# Minibinder replacements against a DUF494 family protein

The target is a DUF494 family protein from Deferribacterales.

Target sequence: MEKFVIALNLVIDYIDSSDKVSEKDLADYLQSTGFEDNEIRQVLAVLDMNSFAPFAGYRYFSRKERNIFTDESMNYLQKLHITGVMDMVSLETVIESLLDTDNYRIGVEQVKNHVLFCLMEKKSLFAESAGDYEEYDH

Starting binder sequence: MARRKTIIIKIDNPEEFAELLEEFEDELEELAKAILSAYGGDPAAFLEALHERGNLVELEDIPEEIIEVILEVLEELLEDSENVSFYVRVVD

The predicted pose of the binder on its target:
Amino acid sequence: MEKFVIALNLVIDYIDSSDKVSEKDLADYLQSTGFEDNEIRQVLAVLDMNSFAPFAGYRYFSRKERNIFTDESMNYLQKLHITGVMDMVSLETVIESLLDTDNYRIGVEQVKNHVLFCLMEKKSLFAESAGDYEEYDH
Amino acid sequence: MARRKTIIIKIDNPEEFAELLEEFEDELEELAKAILSAYGGDPAAFLEALHERGNLVELEDIPEEIIEVILEVLEELLEDSENVSFYVRVVD
């Protein structure tokens, strides 16, 4: 679990700093930092990058959003969508949650922290459904 | 060779967007014409149709040069709007 969180953080930062963000680019990056194939596969499964059409929509931010989000945070949010890391519904959920905070200024690090939280929630949805839940007392 | 495309617009605040369409009618000539013709011919009919479609506008078979004009107009709308955001997707 802690290796998974470390890998997610590395991917979240890589998306911000890199011009090339494909599933292969992320896999190569994680491999170069020392992660094994099964660990890399788990991270990529949570991201699910290739489930969208090859042409992602461009999000135009409102004036309210531009006054609250820094340029860097908006660029990062846009990049998440354009690269296929987040679909429209997921991106809007992230934006709405961030706008609901009491912060008057939302920087890229706050966005990255929220994205990490969202991706970890996705991991728990794919986590084991196993267990001895057959043992229920009705 | 004239290329034709589909432009898809997902609108977050459709009521404010409809008000902007009315306010900027001259600047929105191609966009407003395309939207209003496809969705009932006036802003009120447009709003009803849009709500039924999940705030989605889809304009098919648009010449590429008109797409570029539409994108420029959408950017101008954002300078005057406070709460409108939208996604734009252009496909073949």
């Amino acid at each position: 679990m802690e290796k998974f969180v470390i890998a997610l953080n590395l991917v979240i930062d890589y998306i911000d700093s890199s011009d090339k963000v494909s599933e292969k680019d992320l896999a190569d990056y994680l491999q170069s930092t020392g992660f094994e194939d099964n660990e890399i596969r788990q991270v990529l499964a949570v991201l699910d990058m290739n489930s969208f059409a090859p042409f992602a929509g461009y999000r135009y931010f409102s004036r309210k959003e531009r006054n609250i989000f820094t340029d860097e945070s908006m660029n990062y949010l846009q990049k998440l969508h354009i690269t296929g890391v987040m679909d429209m519904v997921s991106l809007e959920t992230v934006i709405e949650s961030l706008l609901d905070t009491d912060n008057y200024r939302i920087g890229v690090e706050q966005v990255k922290n929220h994205v990490l939280f969202c991706l970890m929630e996705k991991k728990s949805l794919f986590a084991e459904s196993a267990g001895d839940y057959e043992e229920y007392d009705h | 060779m004239a290329r034709r495309k589909t432009i898809i617009i997902k609108i977050d605040n459709p009521e404010e967007f409809a008000e902007l369409l009315e306010e900027f009618e001259d600047e929105l000539e191609e966009l407003a014409k395309a939207i209003l013709s496809a969705y009932g011919g006036d802003p009120a009919a447009f709003l009803e149709a849009l709500h039924e479609r999940g705030n989605l506008v889809e304009l098919e078979d648009i010449p590429e040069e008109i797409i570029e004009v539409i994108l420029e107009v959408l950017e101008e709308l954002l300078e005057d709007s406070e709460n409108v955001s939208f996604y734009v997707r252009v496909v073949d």

All structures and outcomes described here are computed predictions, and no affinity has been measured.

## 1. P63S and S85V

The mutant carrying P63S and S85V is predicted to bind about as well as the starting binder, which remains the parent sequence. Binder loop position 63 makes no lasting contact either way. In the binder's third strand, S85 hydrogen-bonds to target R59 and touches F61, whereas valine only rests against R59. Some nearby backbone hydrogen bonds also disappear, apparently at little net cost.

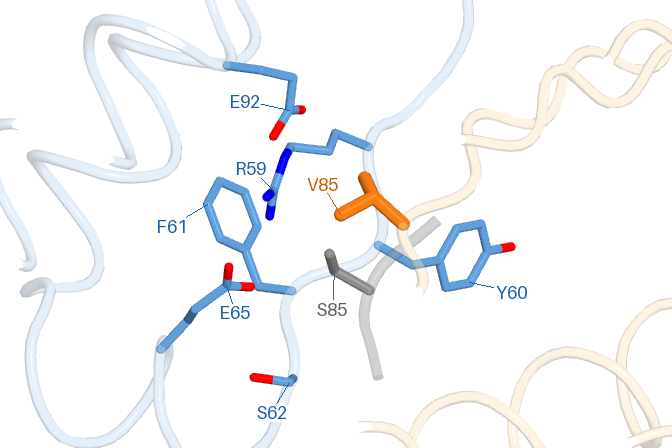
S85V near target R59, Y60 and F61, with the old side chain gray, the new one orange and target residues blue. Each close-up shows one of several predicted models, with close polar atoms joined by dashes; some don't hold up in repeat predictions, and the text doesn't count them.

## 2. V84A and V88K

Combining V84A with V88K is computed to be unfavorable. Binder loop residue V84 grazes target F61 and S62, while strand residue V88 pairs its backbone with target Y58 and lies against Y60. The mutant cannot be placed reliably on the target. Lysine may suit that aromatic neighbor less well than valine, but the replacements are not separated.

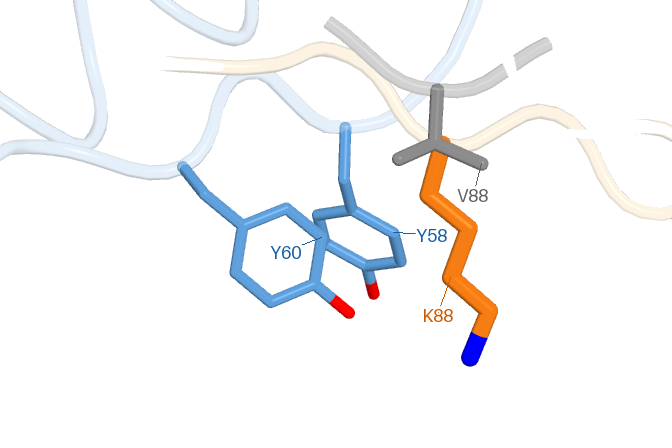
V88K with target Y58 and Y60.

## 3. E82N

E82N leaves predicted binding essentially unchanged and is not adopted. Both residues in this binder loop hydrogen-bond through their backbone to target S62 and K64, which probably explains why the charge is dispensable.

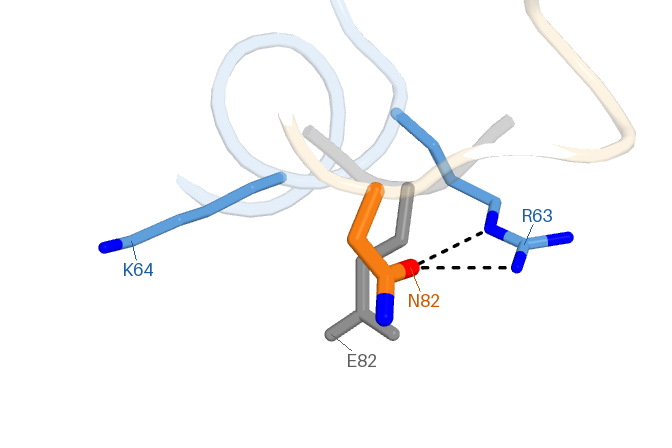
E82N beside target R63 and K64.

## 4. S81I and E82M

With S81I and E82M, the binder is predicted to bind worse. In the parent sequence, S81 brushes target R63 and E82 makes its backbone bonds; the mutant has no dependable binding geometry. Making both residues hydrophobic may disturb a loop that faces polar target residues.

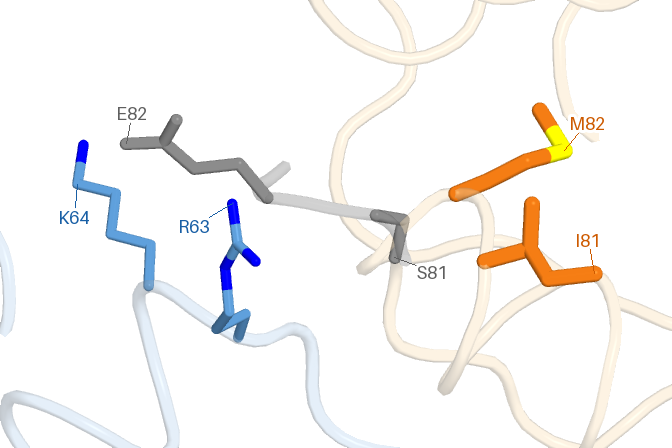
S81I and E82M overlaid on the earlier pose, near target R63 and K64.

## 5. V88P and R89Q

The pair V88P and R89Q is computed to be unfavorable, and the modelled complex becomes uncertain. Proline lacks the amide hydrogen used in strand pairing, so it could disrupt the link from binder V88 to target Y58. Glutamine also shortens binder R89, which lies against target F55 and G57. Either could contribute.

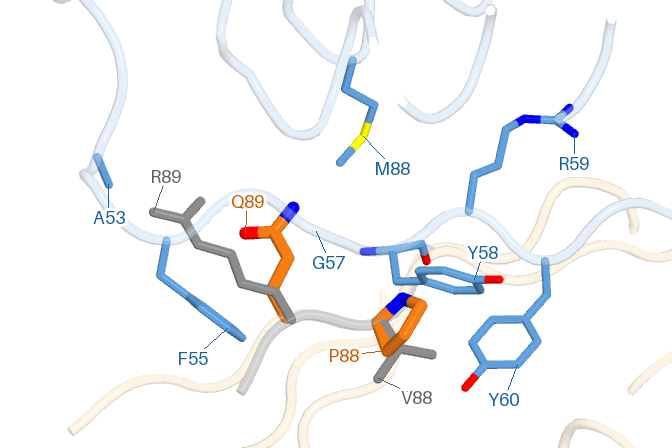
V88P and R89Q overlaid on the earlier pose, near target F55, G57, Y58 and Y60.

## 6. Y87S

Y87S is predicted to bind worse. From the binder's third strand, Y87 reaches target R59, H81, M88, L91 and E92, and hydrogen-bonds to E92. Serine keeps a hydroxyl but has neither the ring nor the reach, a likely reason that no convincing complex emerges.

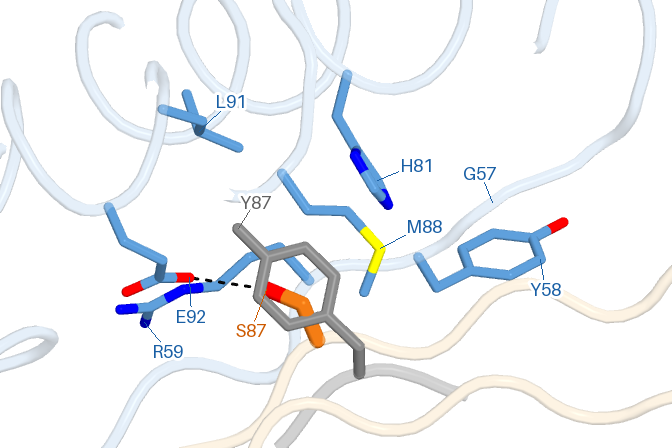
Y87S among target R59, H81, M88, L91 and E92.

## 7. V84P and S85A

Together, V84P and S85A are computed to be unfavorable, leaving the binder's placement unresolved. Alanine cannot make the hydrogen bond from binder S85 to target R59, but the valine mutant lost that too without evident harm. Proline may constrain the loop entering the strand, although it is not tested alone.

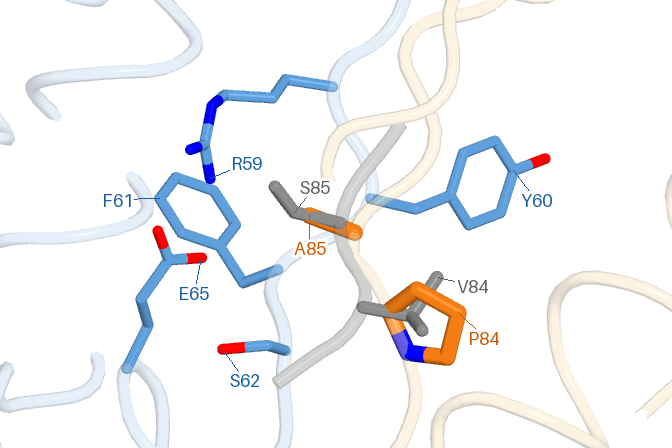
V84P and S85A overlaid on the earlier pose, near target R59, F61 and S62.

## 8. V84L

The V84L mutant is predicted to bind far better and becomes the parent sequence. Like valine, leucine only grazes target F61 and S62. Binder Y87 gains contact with target A56, while binder L78 loses a backbone bond to target R66 and binder S85 leaves target F61. These shifts do not explain so large a gain, though leucine may settle the loop differently.

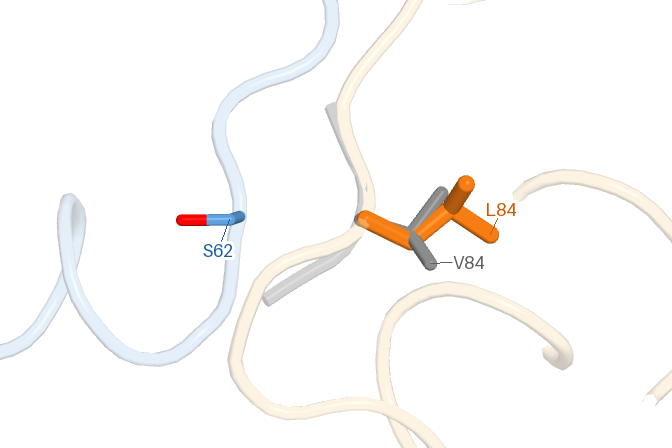
V84L beside target S62.

## 9. L78Q and N83D

Introducing L78Q and N83D is computed to be strongly unfavorable. In the binder's fourth helix, L78 rests on target Y60; glutamine keeps that contact and adds a hydrogen bond to the target F61 backbone. Binder loop position 83 stays at the margin of target S62 and K64. The salt bridge from binder E79 to target R66 is lost, as is the contact of binder Y87 with target A56.

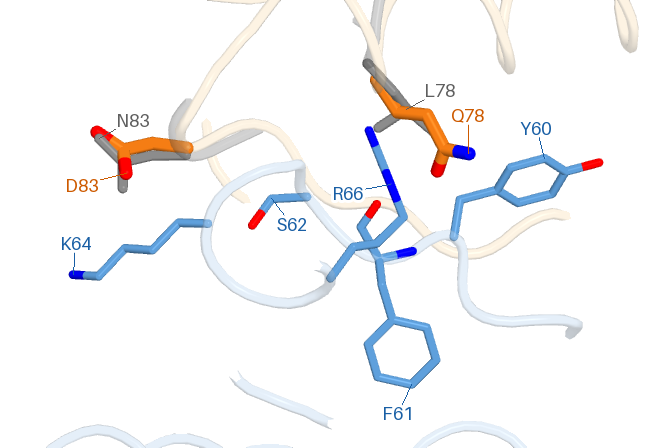
L78Q and N83D with target Y60, F61, S62, K64 and R66.

## 10. L56T

L56T is predicted to bind worse. Neither residue at this position in the binder's second strand makes steady contact with the target, so the effect is presumably indirect. Binder Y87 gains hydrogen bonds to target G57 and H81 but loses contact with A56 and L91, and binder E82 loses its bond to target S62.

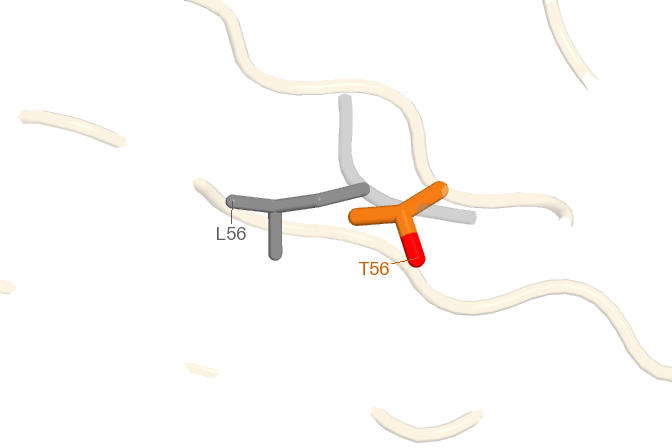
L56T, with no target residue near enough to draw.

## 11. L78Q

On its own, L78Q is predicted to bind far worse, so N83D is not needed for such a loss. Glutamine touches target Y60 and F61 and again bonds to the F61 backbone, while binder Y87 loses target A56 and G57. The new hydrogen bond probably cannot repay the loss of a nonpolar surface against the target Y60 ring.

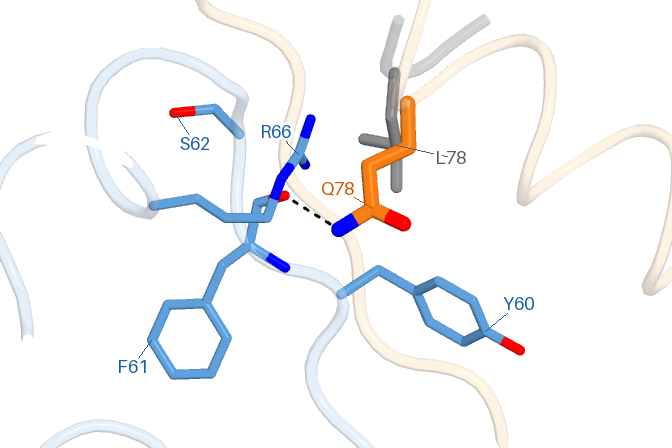
L78Q near target Y60, F61, S62 and R66.

## 12. Y87N

Y87N is computed to be highly unfavorable and yields no trustworthy model of the complex. Asparagine can hydrogen-bond but, like serine, seems too small and polar to replace a ring that contacts target R59, H81, M88 and L91 while its hydroxyl reaches E92.

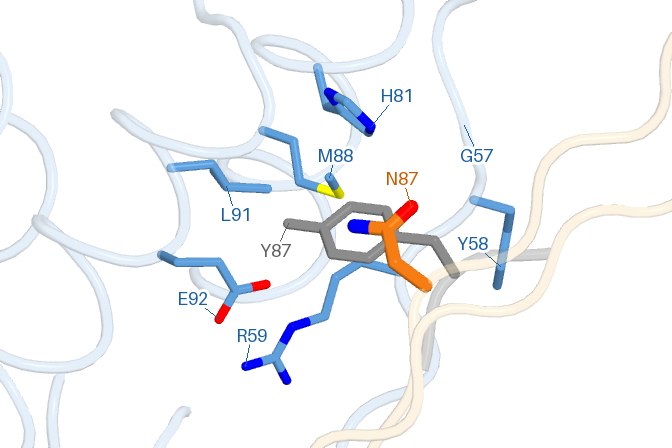
Y87N among target R59, H81, M88, L91 and E92.

## 13. K10Y and S85T

Predicted binding is much the same with K10Y and S85T, and neither is retained. In the binder's first strand, tyrosine lies against target M88 just as lysine does. Threonine sits more closely against target R59 and S62 than serine, without evident benefit.

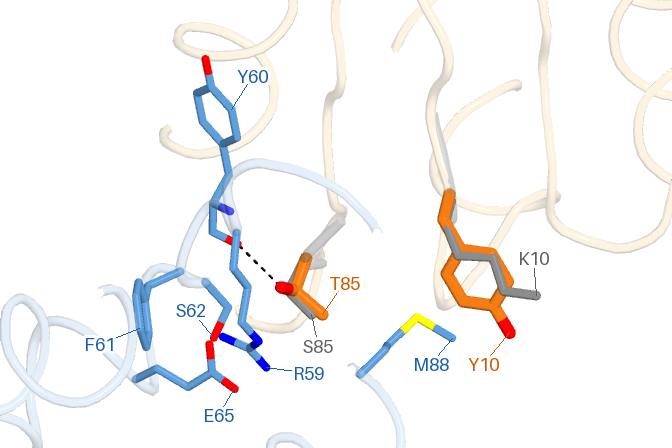
K10Y and S85T with target R59, S62 and M88.

## 14. L31G and A45K

The mutant with L31G and A45K is predicted to bind better and becomes the parent sequence, retaining V84L. These positions, in the binder's second and third helices, have no persistent target contact before or after. The contacts offer no explanation, and neither replacement can be credited individually.

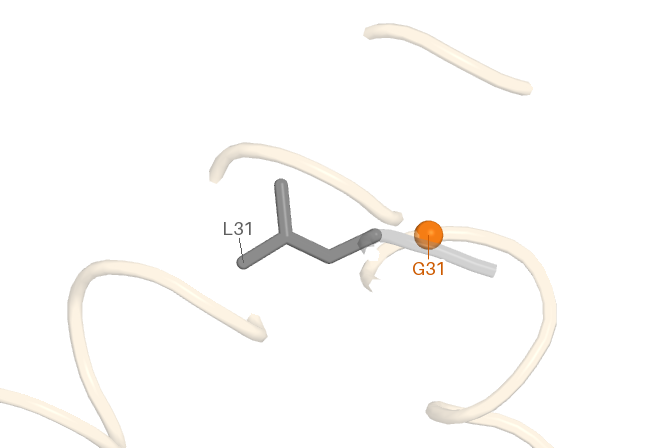
L31G, with no target residue close enough to show.

## 15. Y39F and L78Q

Pairing Y39F with L78Q is computed to be strongly unfavorable. Binder loop position 39 stays clear of the target. Binder Q78 touches target Y60 and R66 and bonds to the F61 backbone. Binder D80 and S81 gain backbone bonds to target R63, but the salt bridge from binder E79 to target R66 disappears.

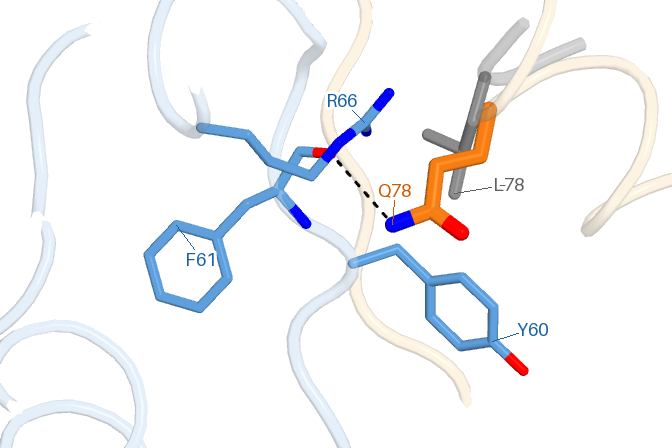
L78Q beside target Y60, F61 and R66.

## 16. L78Q

Applied alone to the current parent sequence, L78Q is again predicted to bind far worse. Glutamine touches target Y60, F61 and R66 and hydrogen-bonds to the latter two, while binder E82 loosens its hold on target R63 and K64. The loss needs neither Y39F nor a broken salt bridge, which supports a preference for leucine's nonpolar side chain here.

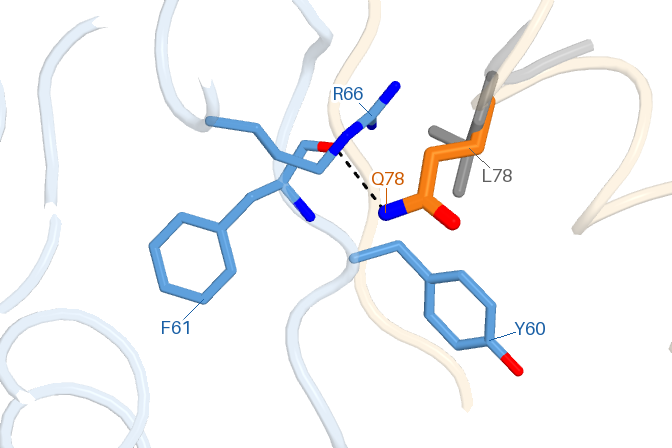
L78Q with target Y60, F61 and R66.

## The resulting design and the target's preferences

The best design carries L31G, A45K and V84L. It has a confidently modelled interface and is predicted to bind far better than the starting binder.

Final binder sequence: MARRKTIIIKIDNPEEFAELLEEFEDELEEGAKAILSAYGGDPAKFLEALHERGNLVELEDIPEEIIEVILEVLEELLEDSENLSFYVRVVD

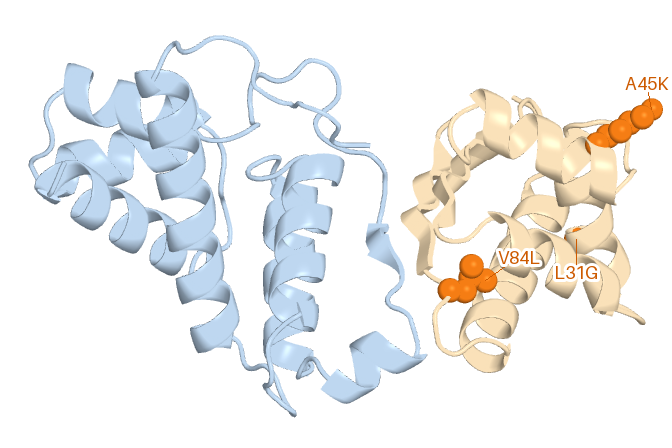
The final complex, with the target pale blue, the binder pale orange and side chains that differ from the start as orange spheres.

The predictions favor a binder strand that pairs with the target's, F86 with target Y60 and V88 with target Y58, while binder R89 engages target F55. Binder L78, F86 and V88 present nonpolar side chains to target Y60. Binder Y87 supplies a large ring against target R59, H81, M88 and L91, with a hydrogen bond to E92. Alongside, binder E79 forms a salt bridge with target R66, and the backbone of binder E82 bonds to target R63 and K64.

Within the binder, the predictions favor leucine at 84 and 56, for reasons the contacts leave open, and tolerate some variation at 10, 82 and 85. They argue against small polar residues at 87 and against glutamine at 78, despite its added hydrogen bonding. On the weaker evidence of paired replacements, they also discourage proline at 84 or 88, lysine at 88, and hydrophobic residues at both 81 and 82.